Changing a minibinder against a Penicillium zinc finger protein

The target is a CCCH zinc finger DNA binding protein from Penicillium, or possibly one domain of it.

Target sequence: MVGLYEFKSRYEAVKAVETDKDKIIEDLMEEVKRLQEALDDEREEMDNQRMLVQAIKSNSKRYQCEIAEMKRIQFNDEFIQDGQKGGRSAARLLIQKVERYIQDVHHNETSNVQYKIRVYANVRGLARTYRDNNIISEEAIFGSFIQGFNMEDVLCDFVDAGDGKECSDVKIRAGKK

Starting binder sequence: MDELEKQLRNARDFAKEISDFDGVTFTFRFPLSDDDDDAIVVVLTVKDGTATVEASRSGDGSIVKRITFSLN

Predicted structure:
């Protein structure tokens, strides 16, 4: 005959184990909640970082486009500022680059390579831009630059394309000369 | 590779070296013999961050090879 105290003792031992299991489950549920909150916080931070990176990329691309537009003014400002002397120096630089190229690609050939260099620009628009940006004190300095450029070598021409929608067709220099 | 293709590639490489210049057209005539009409003509145009190279043989004006590429 099993005493009442023996059955009660066995019952209490099993109940203690079940209570411990319930505590483990509760602890695990609290940990899952904590981890979910931490994950949400990390997602927010990652989204903020993505937005910052996109803004930096957009600004960098915009600045590179602005630099490329400025480089459409085809010579260093120091050449422009030097007027006629600057124009001669700029033409010489271009000729030196072309002659180096010809030597690199045709150095074994005794025949003369013929070449022509032409720069097309809106002369009036550029002269105003240089003056308005204080690169030159007056627009006439750019005219002197172009004169010097065209005097340095007959193989190198600076051609006024004009401005507006018909500038390339209306101001095209007769190229046979 | 033929001479047209060779000069096309050479002009492409040169365009990258002069990419700082804009609105410039280069015309080259590479003689192939003592005959004035036997030459390769290369026209390189650099404008708006884009380069265009056209290569043709003067004695066979119907043969033209052309590439266009970005300098960015």
């Amino acid at each position: 005959m099993v005493g009442l105290y023996e059955f009660k003792s066995r019952y209490e031992a099993v109940k203690a184990v079940e209570t411990d299991k319930d505590k483990i489950i509760e602890d695990l549920m609290e940990e899952v909640k904590r981890l979910q909150e931490a994950l949400d916080d990390e997602r927010e931070e990652m989204d903020n970082q993505r937005m910052l990176v996109q803004a930096i990329k957009s600004n960098s691309k915009r600045y590179q486009c602005e630099i490329a537009e400025m480089k459409r003014i085809q010579f260093n400002d120091e050449f422009i500022q030097d007027g006629q002397k600057g124009g001669r120096s700029a033409a010489r630089l271009l000729i030196q680059k072309v002659e180096r190229y010809i030597q690199d690609v045709h150095h074994n050939e005794t025949s003369n390579v013929q070449y022509k260099i032409r720069v097309y620009a809106n002369v009036r628009g550029l002269a105003r831009t240089y003056r308005d940006n204080n690169i030159i004190s007056e627009e006439a300095i750019f005219g002197s630059f172009i004169q010097g450029f065209n005097m340095e070598d007959v193989l190198c021409d600076f051609v006024d394309a004009g401005d507006g929608k018909e500038c390339s067709d209306v101001k095209i220099r007769a190229g046979k000369k | 590779m033929d001479e047209l293709e060779k000069q096309l590639r050479n002009a492409r490489d040169f365009a990258k070296e002069i990419s700082d210049f804009d609105g410039v057209t280069f015309t080259f005539r590479f003689p192939l013999s003592d005959d004035d009409d036997d030459a390769i003509v290369v026209v390189l145009t650099v404008k708006d961050g884009t380069a265009t190279v056209e290569a043709s043989r003067s004695g066979d004006g119907s043969i033209v090879k052309r590439i266009t590429f970005s300098l960015n």

All structures and effects on binding described here are computer predictions, not measurements.

What does Phe14Ile/Gly23Ser do to the starting binder? It is expected to reduce affinity sharply. In the parent sequence, Phe14 on the binder's first helix lies against the target's Lys97, Val98 and Tyr101, while Gly23 on the first strand pairs its backbone with the target's Tyr120. The variant has no reliable placement on the target, and either change could be responsible.

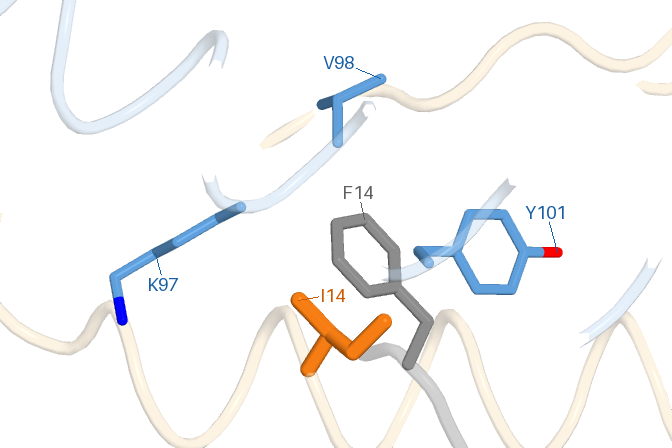
Phe14Ile, with the old side chain in gray, the new one in orange, and the target's Lys97, Val98 and Tyr101 in blue. Throughout, dashed lines are the polar contacts of just the one model drawn; a bond that most other predictions lack is treated as absent in the text.

How does the loop change Asp22Gly fare? The variant is far less likely to bind, by the model. Asp22 rests against the target's Arg72, whereas glycine makes a backbone hydrogen bond with the target's Tyr120. The binder shifts, and its Phe21 loses the target's Leu94. Glycine's flexibility may loosen the loop that positions this ring.

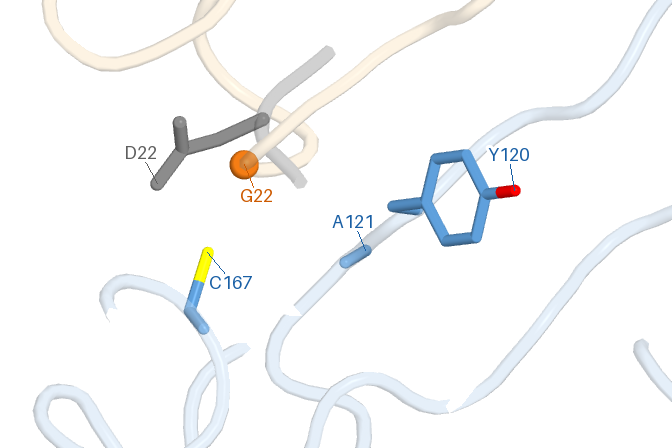
Asp22Gly with the target's Tyr120, Ala121 and Cys167.

Next door, what comes of Gly23Ala? Predicted binding is about the same, so the parent sequence stays. Alanine keeps the backbone bond to the target's Tyr120. The binder moves, bringing its Asn10 against the target's Tyr101 and its Phe26 against Leu94. There seems to be room for a methyl group here.

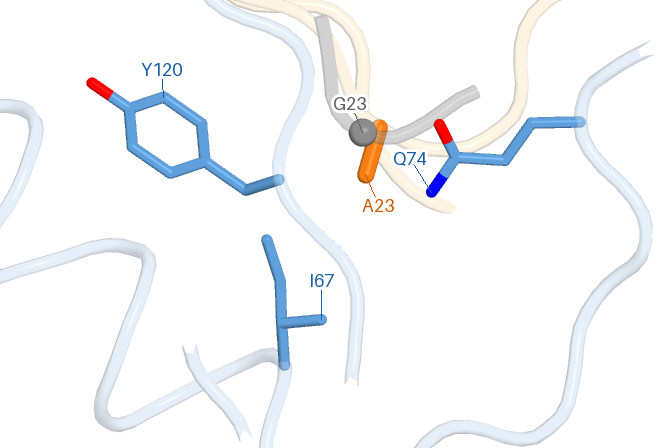
Gly23Ala with the target's Ile67, Gln74 and Tyr120.

What happens with Ala11Leu/Thr25Gln? The pair is expected to hurt badly. On the helix, Ala11's backbone hydrogen bond to the target's Tyr101 gives way to leucine packing. On the strand, Gln25 keeps threonine's backbone bond with the target's Arg118 and also reaches Tyr120. However, the binder shifts and its Phe30 leaves the target's Val105. The larger side chains may disturb the fit, though their effects cannot be separated.

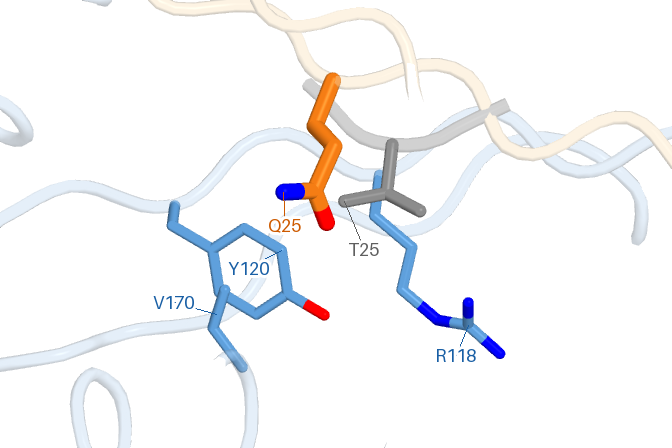
Thr25Gln with the target's Arg118, Tyr120 and Val170.

And Asp36Pro/Lys47Val, in a loop and the second strand? This variant is predicted to bind more tightly and becomes the parent sequence. Neither old residue has a lasting contact with the target. Now Pro36 meets the target's Asp47, Val47 settles against its Ile67 and Met70, and the binder's Phe21 gains the target's Leu93. Valine plausibly suits that hydrophobic patch better than charged lysine, and proline may stiffen its loop, but the credit belongs to the pair.

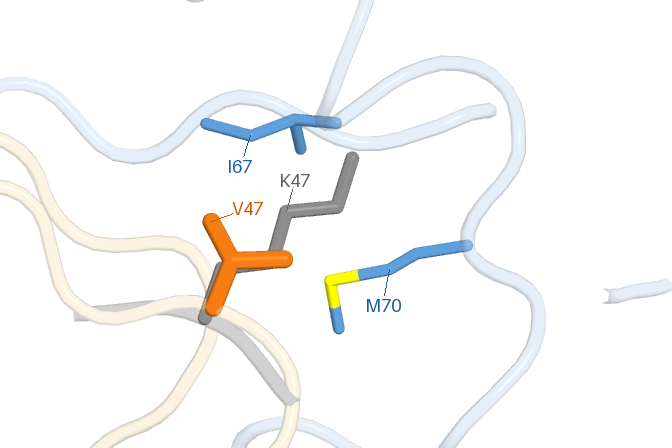
Lys47Val with the target's Ile67 and Met70.

How does Phe26Trp compare with this parent sequence? It is predicted to bind much more weakly. Phe26, on the first strand, sits among the target's Leu94, Val98 and Ile117. With tryptophan, the model finds no convincing complex, which suggests that the double ring is too bulky for this space.

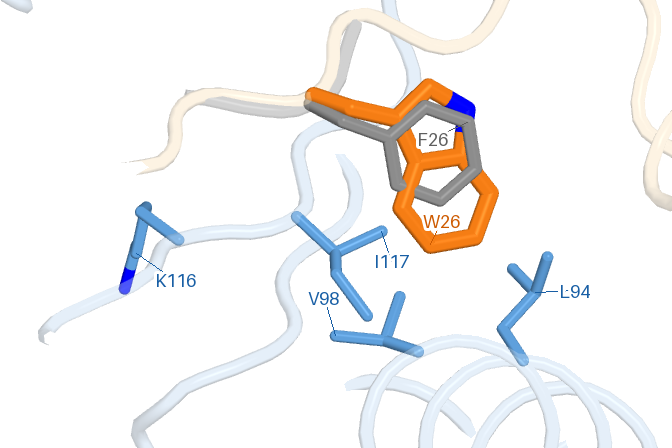
Phe26Trp with the target's Leu94, Val98, Lys116 and Ile117.

What is the effect of Phe14Leu? A large drop in affinity is expected. Phenylalanine covers the target's Lys97, Val98 and Tyr101, while the leucine variant has no dependable binding arrangement. Since leucine is also hydrophobic, the ring's size and flat shape probably matter. That would also fit the earlier result with isoleucine.

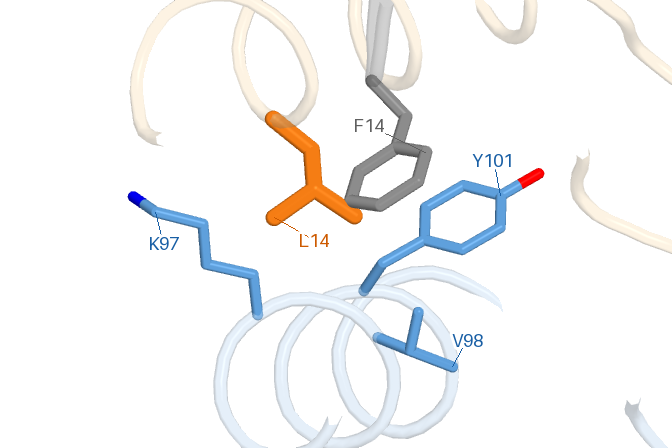
Phe14Leu with the target's Lys97, Val98 and Tyr101.

Where does Gln7Leu/Gly23Ser lead? By the model, binding becomes far less likely. Gln7 on the helix only grazes the target's Tyr101, and Gly23 bonds to its Tyr120 through the backbone. The variant cannot be placed with confidence. Appearing in both this step and the first makes Ser23 a suspect, but neither tests it alone.

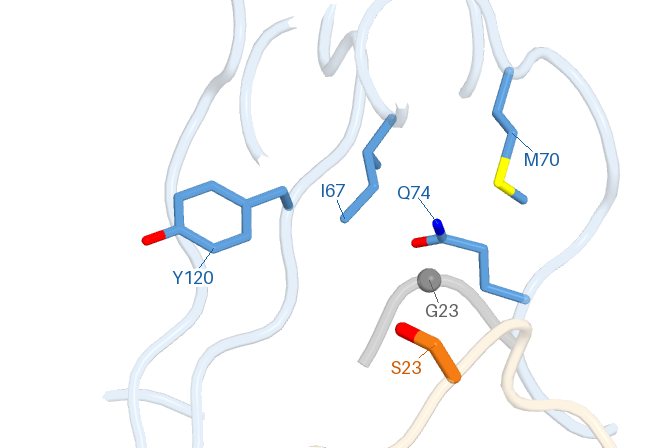
Gly23Ser with the target's Ile67, Met70, Gln74 and Tyr120.

What about Gln7His/Glu17Asp, both on the first helix? Together they are expected to enhance affinity, and both are carried forward. His7 brushes the target's Val105 as well as Tyr101. Where Glu17 hardly reaches the target's Lys97, Asp17 forms a salt bridge with it. The binder's Phe30 gains contact with the target's Tyr101, while Ala11 loses its hydrogen bond to that residue. The shorter acid may place its charge better, although this step does not isolate it.

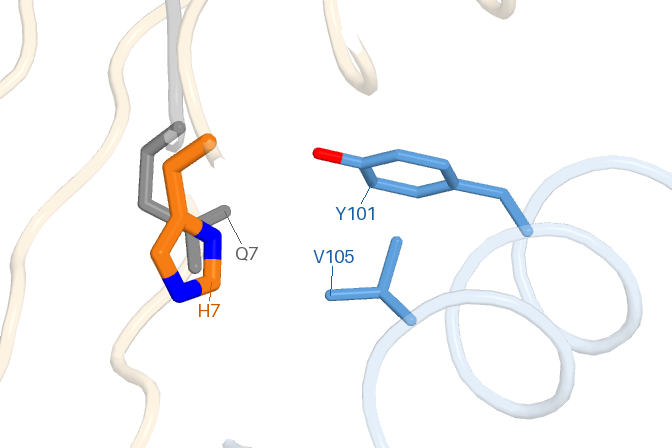
Gln7His with the target's Tyr101 and Val105.

On the first strand, what does Thr25Val do? It is expected to help, and it joins the parent sequence. The backbone bond with the target's Arg118 remains, and valine adds packing against its Tyr120. Replacing a hydroxyl with a methyl preserves the branched shape that strands favor and presents a nonpolar surface to the ring. Gln25 also reaches Tyr120, so the benefit probably depends on the kind of side chain making that contact.

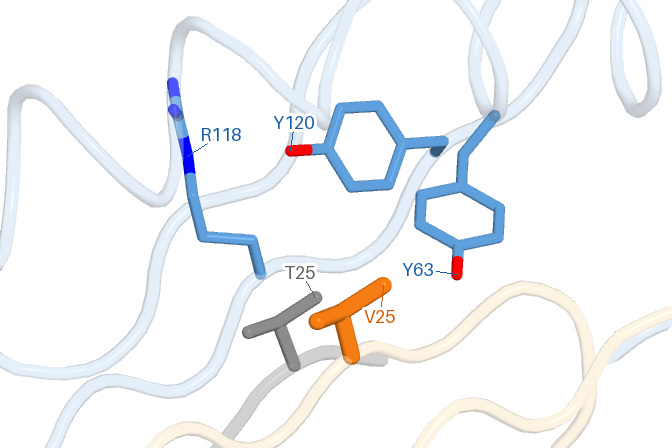
Thr25Val with the target's Tyr63, Arg118 and Tyr120.

How does Phe26Ile turn out? Expected affinity is essentially unchanged, and phenylalanine stays. Isoleucine keeps the target's Ile117 but gives up Leu94 and Val98. The binder's Val24 and Phe30 also lose contacts, while its Asn10 and Ala11 engage the target's Tyr101 and its Phe21 reaches Lys97. These gains may offset the losses, making a smaller hydrophobic residue easier to accommodate than tryptophan.

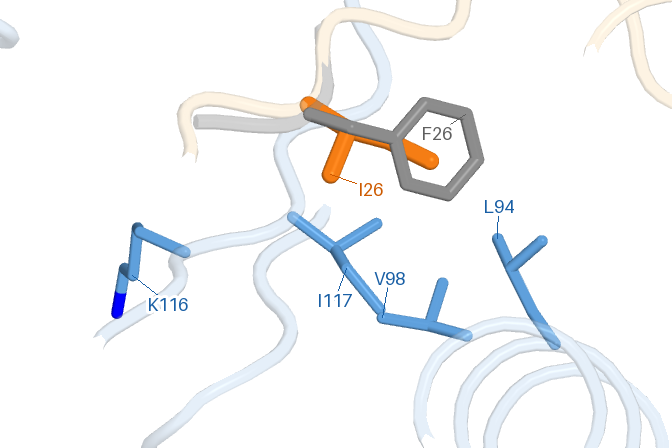
Phe26Ile with the target's Leu94, Val98, Lys116 and Ile117.

Two residues along, what follows from Phe28Val? The variant is about as likely to bind, by the model, and is not kept. Valine retains the target's Ile102 and Tyr115 but loses Val98 and Tyr101. The binder's Phe26 leaves the target's Leu94 and picks up Tyr101 and Tyr115, apparently covering for the missing ring, while its Val24 loses the target's Val119.

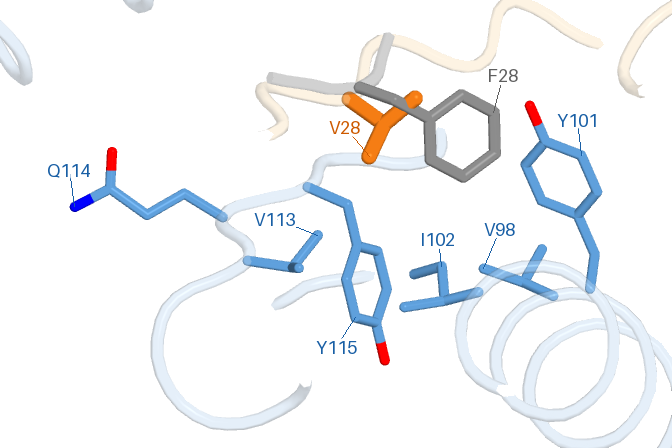
Phe28Val with the target's Val98, Tyr101, Ile102 and Tyr115.

What does the model make of Phe21Gln/Gly23Ile? It predicts much weaker binding. Phe21 in the loop nestles against the target's Phe75, Leu93 and Leu94, whereas glutamine only skims Gln74 and Phe75. Ile23 keeps the backbone bond with the target's Tyr120 and adds packing there. Meanwhile the binder's Asp17 loses its salt bridge, Asp22 its backbone bond to the target's Gln74, and Val47 its contact with Ile67. Removing the ring from a hydrophobic site is a likely cause, but crowding by isoleucine could contribute.

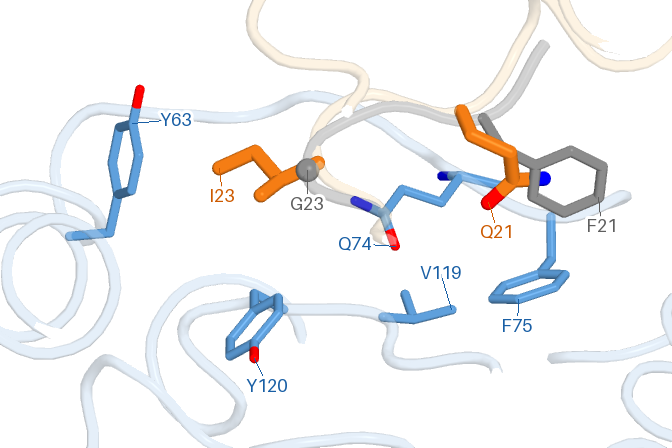
Phe21Gln/Gly23Ile with the target's Tyr63, Gln74, Phe75, Val119 and Tyr120.

How does Ala11Tyr/Pro36His fare? It is expected to reduce affinity greatly. In the parent sequence, Ala11 and Pro36 make only glancing contact with the target's Tyr101 and Asn48, respectively, and the variant yields no trustworthy complex. Such light contacts explain little. Tyrosine may crowd the helix, or the loop may need proline's rigidity.

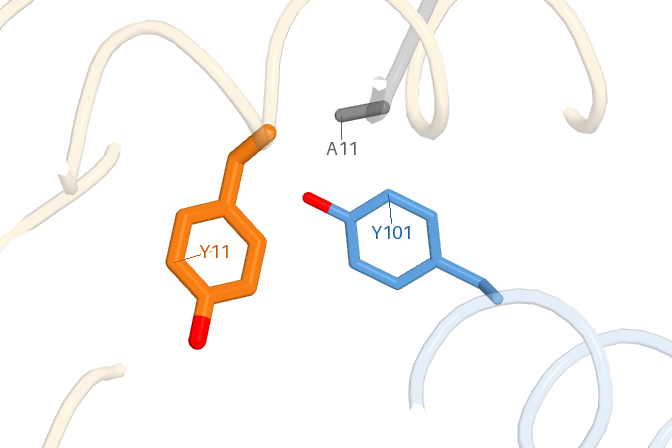
Ala11Tyr with the target's Tyr101.

What results from Phe14Glu/Phe21Asp? The binder is predicted to bind far more weakly. Phe14 normally lies on the target's Lys97, Val98 and Tyr101, and Phe21 on its Phe75, Leu93 and Leu94. With acids at both positions, no reliable arrangement emerges. Burying charges against these largely nonpolar surfaces would be costly, though the share of each change is unknown.

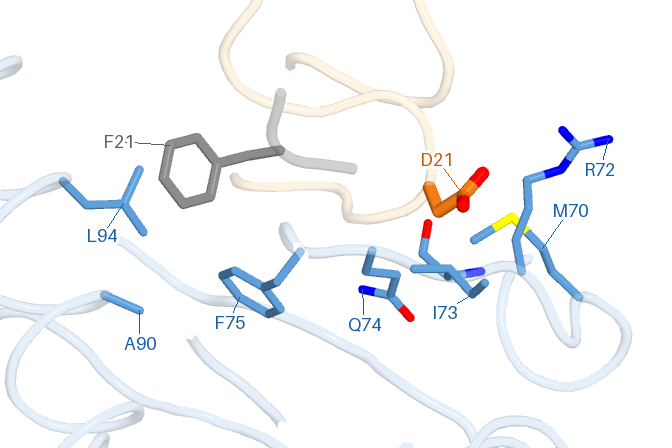
Phe21Asp with target residues including Arg72, Phe75, Ala90 and Leu94.

What about Arg29Asn/Val42Arg, one change on each of the first two strands? This step is expected to hurt considerably. Asn29 keeps the backbone pairing with the target's Gln114 and bonds to the backbone of its Asn48, but lacks arginine's packing on Gln114. Val42 has no regular target contact, and Arg42 just reaches the target's Tyr101 and Val105. The binder's Phe30 loses Tyr101, although its Asp17 and Phe21 gain packing. A charge beside this hydrophobic surface may be disruptive, but the contacts do not clearly explain so large a drop.

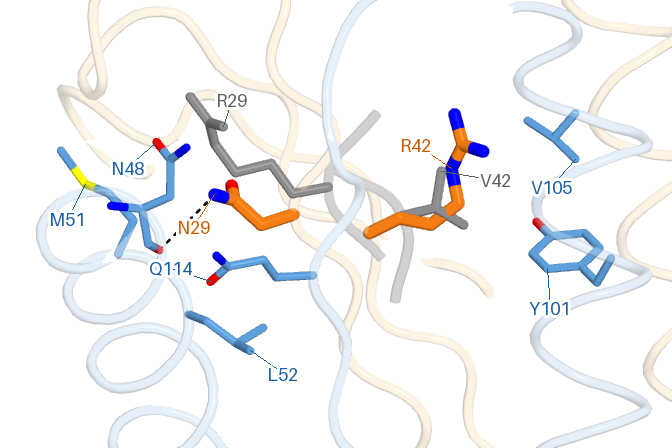
Arg29Asn/Val42Arg with target residues including Asn48, Tyr101, Val105 and Gln114.

On the second strand, what does Val41Met/Thr45Ile do? It makes little difference to predicted affinity, so the parent sequence stands. Met41 lightly touches the target's Leu52 and Ala55, where valine has no lasting contact, and Ile45 rests on the target's Tyr63 as threonine does. The binder's Glu54 gains a salt bridge with the target's Arg62. These additions may be too peripheral to matter.

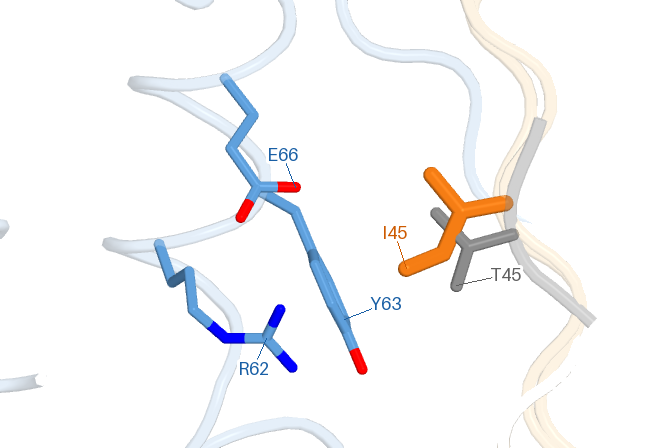
Thr45Ile with the target's Arg62, Tyr63 and Glu66.

The best design overall carries Gln7His/Glu17Asp/Thr25Val/Asp36Pro/Lys47Val. It is predicted to bind much more tightly than the starting binder, and its interface is modelled with confidence.

Final binder sequence: MDELEKHLRNARDFAKDISDFDGVVFTFRFPLSDDPDDAIVVVLTVVDGTATVEASRSGDGSIVKRITFSLN

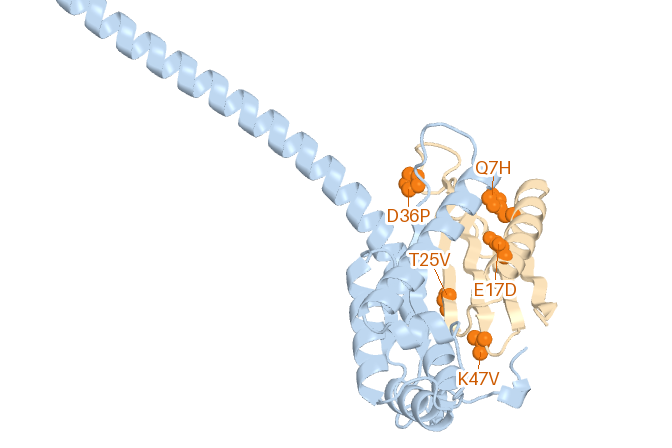
The final complex, with the target in pale blue, the binder in pale orange, and side chains that differ from the start as orange spheres.

For this target, the predictions favor a binder strand whose positions 23, 25, 27 and 29 pair through the backbone with the target's Tyr120, Arg118, Lys116 and Gln114. Hydrophobic binder side chains cover the neighboring surface: Phe14 on the target's Lys97, Val98 and Tyr101, Phe21 on Phe75, Leu93 and Leu94, and Phe26, Phe28 and Phe30 along the stretch from Leu94 to His106. Position 14 appears to need its ring, while isoleucine at 26 or valine at 28 is tolerated, each tested separately.

Around this core, the model favors valine at binder position 25 against the target's Tyr120, glycine or alanine at 23, and the retention of Asp22. It also favors Val47 together with Pro36, and Asp17 together with His7, supplying nonpolar packing on the target's Ile67 and a salt bridge to its Lys97. The predictions argue against leucine at binder position 14, glycine at 22 and tryptophan at 26. On the less direct evidence of paired changes, they also discourage polar residues at 14 or 21, bulk at 11, anything larger than alanine at 23, and Arg29Asn combined with Val42Arg.